Biochemist: The target is a DUF4160 domain-containing protein from Bacteroidota: MPEIFRFYGFSFFFYSREHEPIHVHVEGAEGFAKYNYDGNDFVLAISKGLKNNELKKIKFVIDENKDIIISRWKAYFED

The starting binder is a nanobody: QVQLQESGGGLVQAGGSLRLSCTTSGRTSSLNSLSWFRQAPGEEREFVGAILRRSGFTYYADSVKGRFTISRDNAKNTFYLQMNSLKTEDTAVYYCAAVPLGTYNINEENMKYWGQGTQVTVSS

This is the structural model for those sequences.
Amino acid sequence: MPEIFRFYGFSFFFYSREHEPIHVHVEGAEGFAKYNYDGNDFVLAISKGLKNNELKKIKFVIDENKDIIISRWKAYFED
Amino acid sequence: QVQLQESGGGLVQAGGSLRLSCTTSGRTSSLNSLSWFRQAPGEEREFVGAILRRSGFTYYADSVKGRFTISRDNAKNTFYLQMNSLKTEDTAVYYCAAVPLGTYNINEENMKYWGQGTQVTVSS
């Protein structure tokens, strides 16, 4: 699956299956998270094995790079 | 307000297959995700895999990835754990557990609903 970027030891990437909305998967050494785009924000859908401070860092990175994430999604999945 | 019940456990030879079911009842539309855990004698309970109820997104522990598949049948309010290429190390009591809408962290301590468990024994 295409990796968007890495920050703080986490991989931020797309994992697309059949007509999913815009989303980002995040994996680190000890866990993962998935955020779904609701048209305004990326909202946490599921997480495992990540500490609260890690989730805060992840959310900060996503919010600061929202336009990049959306742009790369469109380039990768839209014709 | 949600009850979970596992079924389908039993004795199986190494290399064999077994399908577990987790039947949900009550306010099942209030569930966000369903997870499978297992516990071997003398060990801590460990995560096996999970499925988001609405989207069907699945995630697996490394020890079972490629051998186990989680699926759902929303019409039957039932989740399945298909276990293939079973090893003696897969011997454990298997539990299904769930978190409600609004809960996103699926660590064991956050599970709100638990089944009673079903024994799976893999013989050599």

Where do they meet?

Structural biologist: Mainly along the target strand from Leu44 to Lys48. Numbering each chain sequentially, without an antibody scheme, the binder's CDR3 residues Tyr104 and Ile106 hydrogen-bond to target Ser47, backbone to backbone. CDR2 lies over target His25, Phe32, Lys34 and Ile46. Every structure and outcome we discuss is computed rather than measured.

Biochemist: The starting design is our reference until something beats it. Give me a call on tyrosine 104 to valine, asparagine 105 to leucine and isoleucine 106 to asparagine: keep, cut, or indifferent?

Structural biologist: Cut; predicted binding worsens sharply. In the reference, Tyr104 rests against target Leu44 and Ala45, and Ile106 against target Ile46 and Lys48. This design has no reliable placement, and no single swap can be blamed.

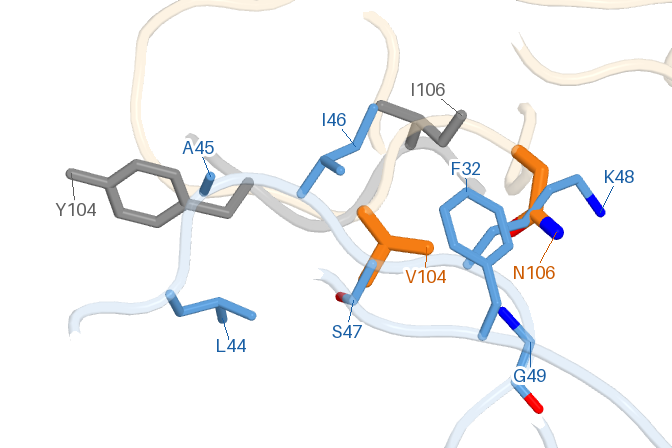
Tyrosine 104 to valine and isoleucine 106 to asparagine, overlaid on the reference pose by target Leu44 to Gly49, with old side chains gray, new ones orange and target residues blue. The close-ups each come from a single predicted structure, whose polar contacts are dashed; a bond that most other predictions lack is treated as absent in the text.

Biochemist: Do tyrosine 59 to methionine, tyrosine 104 to histidine and isoleucine 106 to threonine make a weaker binder?

Structural biologist: Yes, far weaker in the prediction, with no convincing pose. Tyr59 normally meets target Phe32. Losing that ring while making position 106 more polar may remove too much hydrophobic packing.

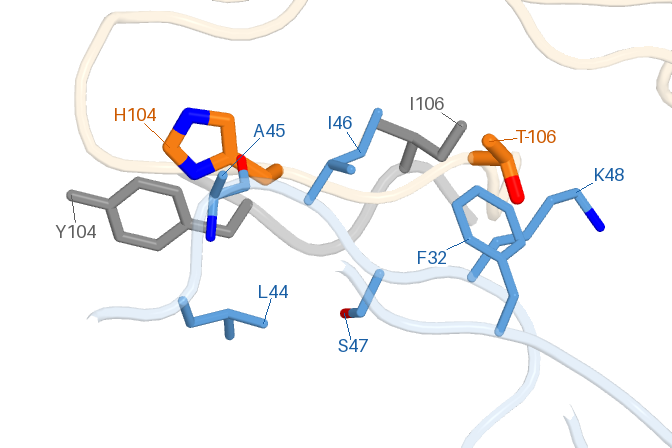
Tyrosine 104 to histidine and isoleucine 106 to threonine, overlaid on the reference pose near target Phe32 and Leu44 to Lys48.

Biochemist: Can you tell me whether asparagine 105 to phenylalanine damages the interface?

Structural biologist: Yes, predicted binding suffers badly. Asn105 only grazes target Ser47 and Leu50, yet the design has no dependable pose. Perhaps a bulky ring disturbs the backbone pairing on either side.

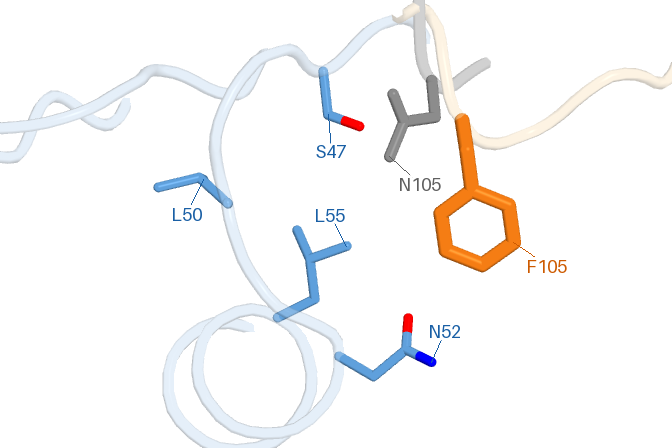
Asparagine 105 to phenylalanine, overlaid on the reference pose near target Ser47, Leu50, Asn52 and Leu55.

Biochemist: Verdict on asparagine 107 to aspartate?

Structural biologist: Beneficial, as modelled, so this becomes the reference. Asp107 keeps the hydrogen bond to the target's Gly49 backbone, and binder Phe57 gains contact with target Phe32. A carboxylate may accept that bond more strongly, and suit the nearby positive charge of target Lys48.

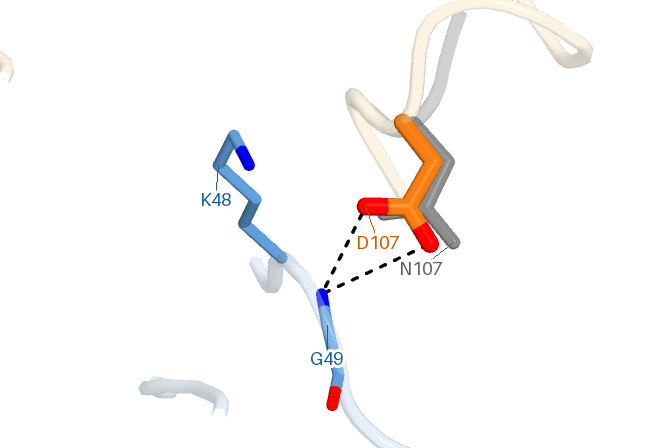
Asparagine 107 to aspartate, beside target Lys48 and Gly49.

Biochemist: Your call on tyrosine 59 to phenylalanine?

Structural biologist: Indifferent; predicted binding is flat. The ring stays on target Phe32 and adds Lys34 and Ile46, while binder Phe57 trades target Phe32 and Ile46 for Tyr15. The hydroxyl seems dispensable, but the reference stays.

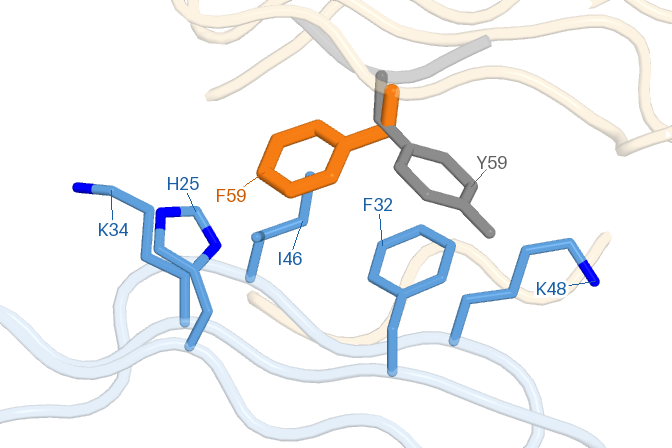
Tyrosine 59 to phenylalanine, with target Phe32, Lys34 and Ile46.

Biochemist: Do leucine 52 to isoleucine, phenylalanine 57 to glutamine and tyrosine 59 to asparagine weaken the binder?

Structural biologist: Yes, it is predicted to be weaker. Position 52 adds target Ala45 to its Ile46 contact, and Asn59 still meets target Phe32. Gln57 hydrogen-bonds to target Glu20 and retains Lys34, but leaves His25, Phe32 and Ile46. The lost aromatic packing probably outweighs the gains.

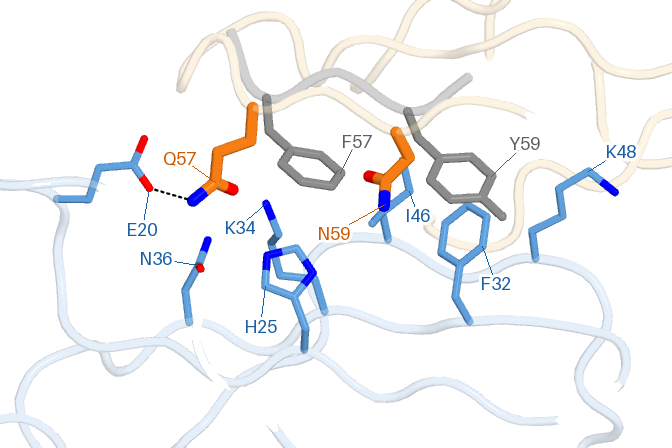
Phenylalanine 57 to glutamine and tyrosine 59 to asparagine, with target Glu20, His25, Phe32 and Lys34.

Biochemist: Would asparagine 32 to methionine, phenylalanine 57 to leucine and tyrosine 104 to isoleucine damage the interface?

Structural biologist: Yes, binding is expected to suffer greatly. Binder Asn32 only brushes target Ala45, whereas both rings make real contacts. Their loss is a plausible cause, but there is no trustworthy pose to inspect.

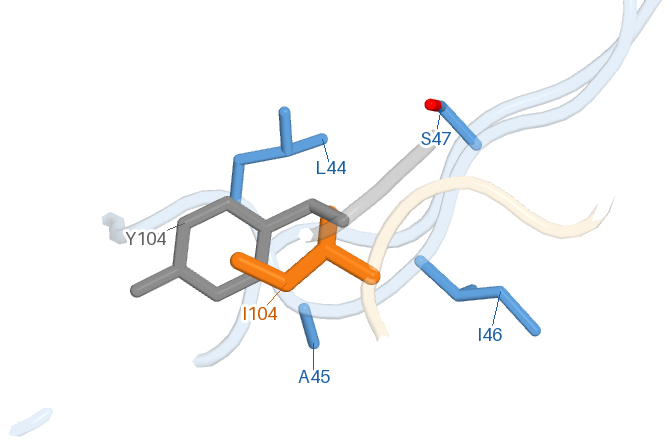
Tyrosine 104 to isoleucine, with target Leu44 to Ser47.

Biochemist: Verdict on asparagine 32 to tyrosine, serine 33 to alanine and phenylalanine 57 to tyrosine?

Structural biologist: Neutral in the prediction, so none is retained. Tyr32 hydrogen-bonds to the target's Ala45 backbone, and position 33 still makes no lasting contact. Tyr57 holds target His25, Lys34 and Ile46, though not Phe32, so another aromatic ring seems acceptable.

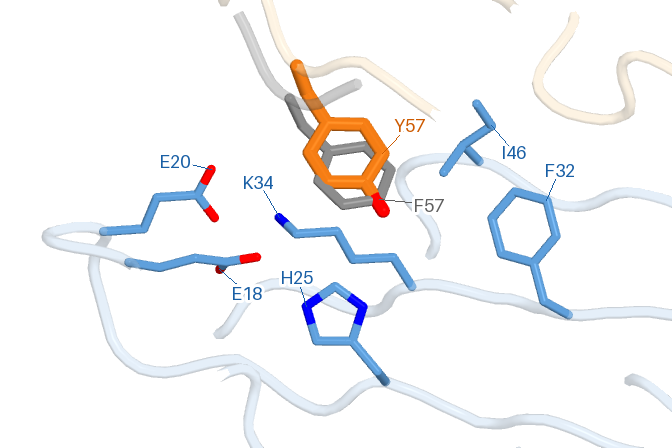
Phenylalanine 57 to tyrosine, with target His25, Phe32, Lys34 and Ile46.

Biochemist: Phenylalanine 57 to histidine: keep, cut, or indifferent?

Structural biologist: Indifferent; computed binding is flat. His57 leaves target Phe32 and Ile46, sits against Tyr15 and His25, and hydrogen-bonds to Glu20 and Lys34. Polar bonds apparently compensate for hydrophobic contact on this mixed surface. The reference keeps Phe57.

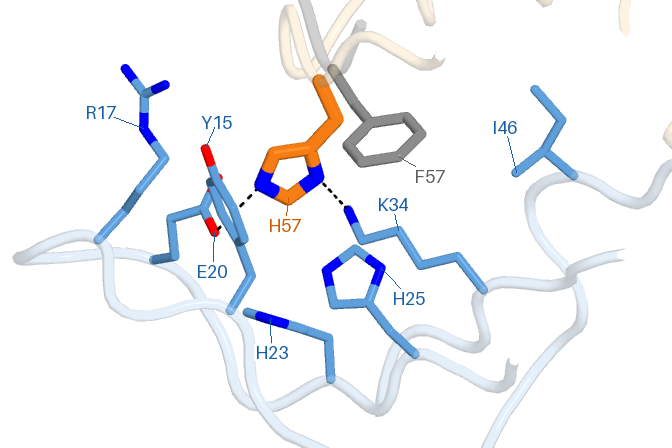
Phenylalanine 57 to histidine, with target Tyr15, Glu20, His25 and Lys34.

Biochemist: Does aspartate 107 to glycine make a weaker binder?

Structural biologist: Yes, much weaker, as predicted. The hydrogen bond to target Gly49 disappears, and binder Phe57 loses target Phe32. Glycine has no side chain to anchor this end of CDR3, and may also loosen the loop.

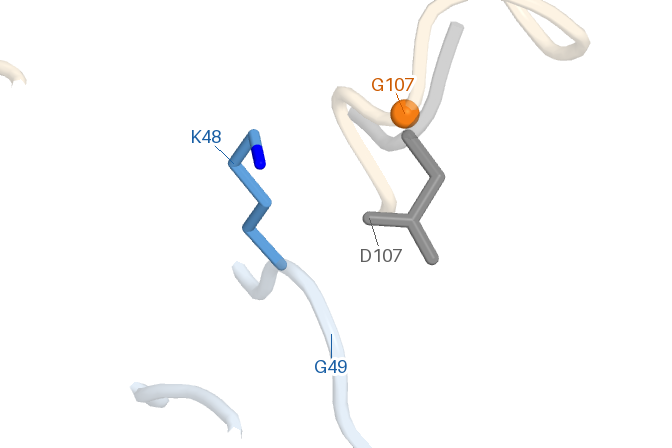
Aspartate 107 to glycine, beside target Lys48 and Gly49.

Biochemist: Can you say whether leucine 52 to valine, tyrosine 104 to histidine and isoleucine 106 to valine damage the interface?

Structural biologist: Yes, modelled binding suffers. Both valines keep their predecessors' partners, and His104 even adds hydrogen bonds to the backbone of target Leu44 and Ala45. Binder Phe57 loses target Phe32, but the contacts explain little. Shorter side chains may fit less snugly around target Ile46.

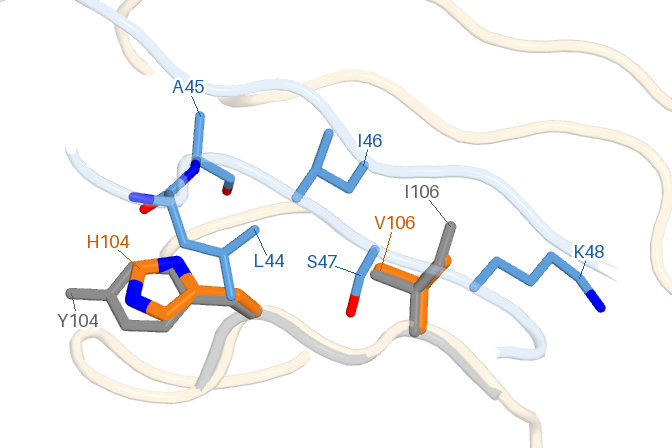
Tyrosine 104 to histidine and isoleucine 106 to valine, along target Leu44 to Lys48.

Biochemist: Verdict on leucine 52 to isoleucine, phenylalanine 57 to alanine and isoleucine 106 to leucine?

Structural biologist: Strongly detrimental by prediction, with no settled pose. All three original side chains touch target Ile46, so removing the ring and reshaping the others may dismantle that hydrophobic cluster.

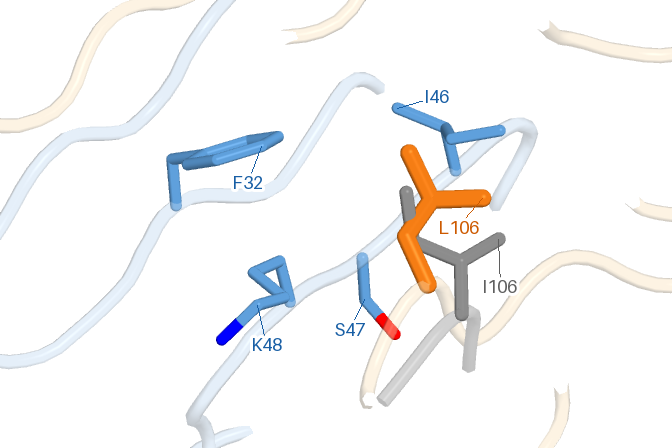
Isoleucine 106 to leucine, with target Phe32, Ile46, Ser47 and Lys48.

Biochemist: Give me a call on serine 33 to alanine, arginine 53 to valine and arginine 54 to serine.

Structural biologist: Keep; predicted binding improves, and this is the new reference. None of these positions has a steady contact beforehand, and afterwards Ala33 merely skims target Ile46. However, binder Leu52 gains target Ala45, and binder Phe57 gains target Tyr15. The effect looks indirect: CDR2 may settle better, or benefit from less positive charge near target Lys34.

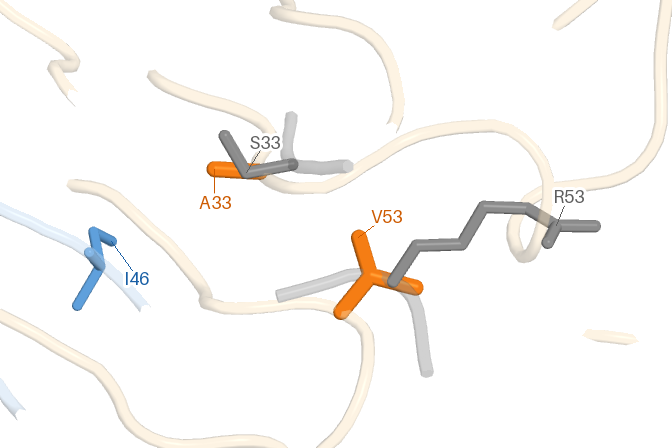
Serine 33 to alanine and arginine 53 to valine, with target Ile46.

Biochemist: Do leucine 52 to glutamate, serine 55 to aspartate and threonine 103 to valine weaken the binder?

Structural biologist: No, it is predicted to be stronger, and becomes the reference. Glu52 gives up target Ala45, keeps Ile46 and forms a salt bridge with Lys34. Asp55 bridges to that lysine too, where serine hardly reached, though it sits near the like-charged target Glu20. Position 103 stays out of steady contact. Charge pairing is the likely benefit.

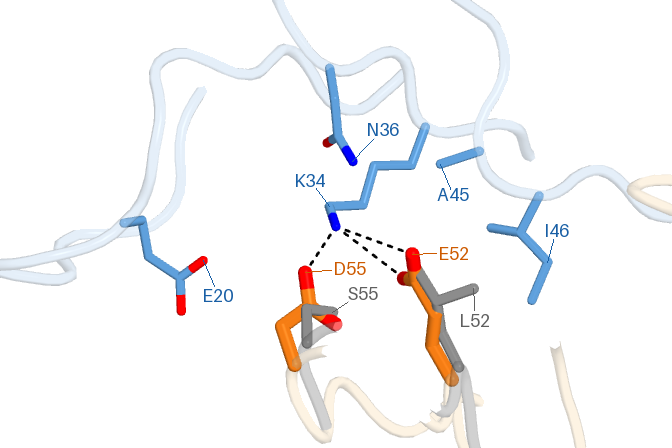
Leucine 52 to glutamate and serine 55 to aspartate, with target Glu20, Lys34 and Ile46.

Biochemist: Would phenylalanine 57 to leucine, tyrosine 104 to tryptophan and asparagine 105 to valine damage the interface?

Structural biologist: Yes, expected binding suffers. In this reference, Phe57 touches target Tyr15, Arg17, His23, His25 and Lys34; leucine reaches only Glu18 and Lys34. Trp104 and Val105 preserve the earlier contacts, so suspicion falls on position 57, without proof.

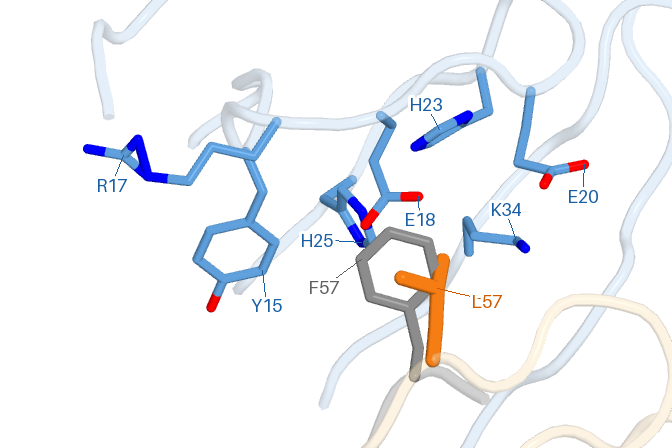
Phenylalanine 57 to leucine, with target Tyr15, Arg17, Glu18, His23, His25 and Lys34.

Biochemist: Verdict on aspartate 55 to serine, valine 103 to threonine and lysine 112 to aspartate?

Structural biologist: Neutral, as computed; the reference stands. Ser55 loses both the bridge to target Lys34 and the unfavorable approach to Glu20, while its backbone bonds to target Arg17. Positions 103 and 112 have no stable contacts either way. Undoing two earlier swaps without evident cost hints that Glu52 supplies that design's gain.

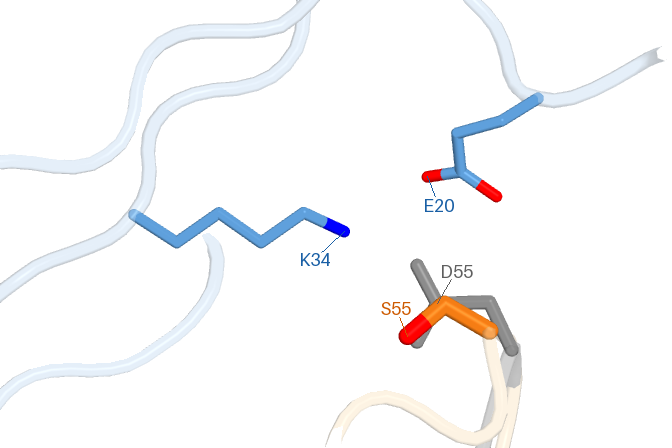
Aspartate 55 to serine, with target Glu20 and Lys34.

Biochemist: Tyrosine 104 to serine: keep, cut, or indifferent?

Structural biologist: Indifferent; predicted binding is flat, and Tyr104 stays. Serine loses packing against target Ala45, but still touches Leu44, adds a hydrogen bond to its backbone and preserves the pairing with Ser47. In this design, the backbone seems to matter more than the ring.

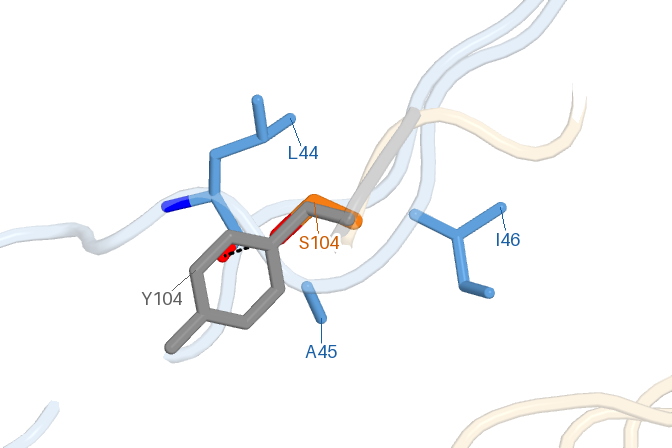
Tyrosine 104 to serine, with target Leu44, Ala45 and Ile46.

Biochemist: Do tyrosine 59 to lysine, asparagine 105 to valine and isoleucine 106 to leucine make a weaker binder?

Structural biologist: Yes, far weaker, as modelled. Lys59 keeps target Phe32 and gains a salt bridge with Glu27, but loses Ile46. Val105 still just brushes target Ser47. Leu106 retains the backbone pairing and target Ile46, but loses Lys48. Poorer packing at 59 and 106 may be responsible.

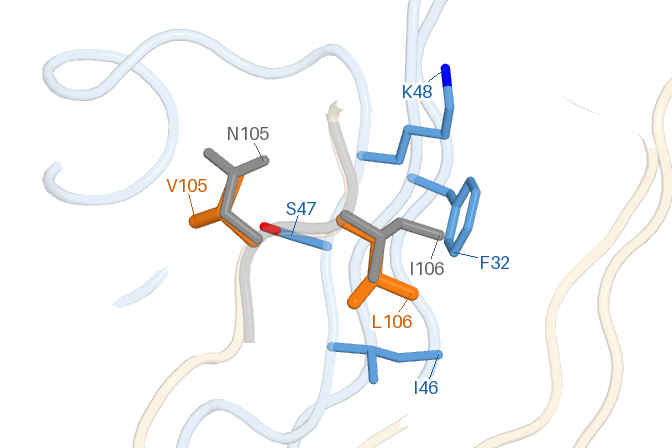
Isoleucine 106 to leucine and asparagine 105 to valine, with target Phe32 and Ile46 to Lys48.

Biochemist: Can you tell me whether alanine 33 to tryptophan, phenylalanine 57 to aspartate and tyrosine 59 to phenylalanine damage the interface?

Structural biologist: Yes, predicted binding suffers. Trp33 leans on target Ile46 and takes over binder Asn32's bond to the target's Ala45 backbone, while Phe59 adds target His25 and Lys34. Asp57 forfeits the ring's broad packing and bridges to target Lys34, close to the negative Glu20. Binder Glu52 loses its own bridge and target Ile46, suggesting that the acids compete.

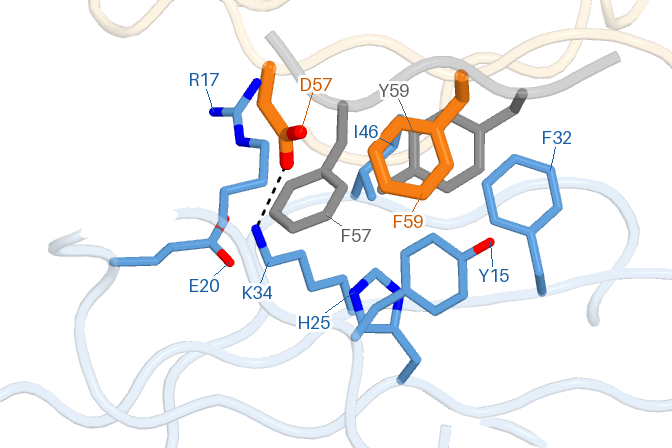
Phenylalanine 57 to aspartate and tyrosine 59 to phenylalanine, with target Glu20, His25, Phe32 and Lys34.

Biochemist: Which design comes out best overall?

Structural biologist: The one carrying Ala33, Glu52, Val53, Ser54, Asp55, Val103 and Asp107: QVQLQESGGGLVQAGGSLRLSCTTSGRTSSLNALSWFRQAPGEEREFVGAIEVSDGFTYYADSVKGRFTISRDNAKNTFYLQMNSLKTEDTAVYYCAAVPLGVYNIDEENMKYWGQGTQVTVSS

Its predicted binding is far better than the starting design's, with moderate confidence in the modelled interface.

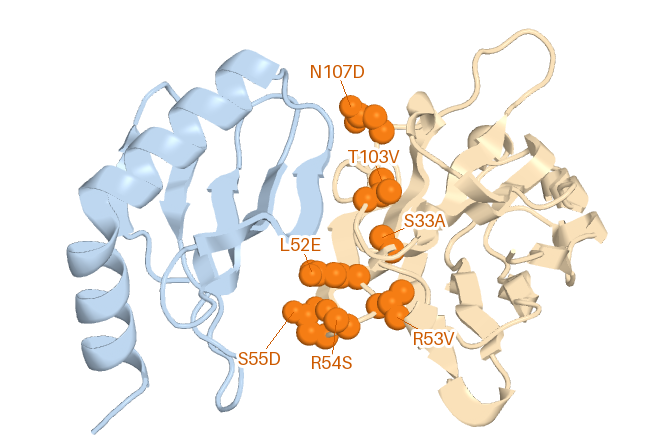
The whole final complex, with the target pale blue, the binder pale orange and side chains that differ from the start as orange spheres.

Biochemist: So what does this target want from a binder?

Structural biologist: The predictions favor a CDR3 whose backbone pairs with target Ser47 through positions 104 and 106. Tyrosine or serine serves at 104. Isoleucine looks preferable at 106, although it is never swapped alone. Position 107 needs a hydrogen-bonding side chain for target Gly49, with aspartate ahead of asparagine.

In CDR2, they favor aromatic rings: phenylalanine, histidine or probably tyrosine at 57, and tyrosine or phenylalanine at 59, against target Phe32. Grouped swaps also support glutamate at 52, paired with target Lys34, and dropping the arginines at 53 and 54. They argue against phenylalanine at 105, glycine at 107 and, less directly, non-aromatic residues at 57 or 59, even when those bring a new salt bridge.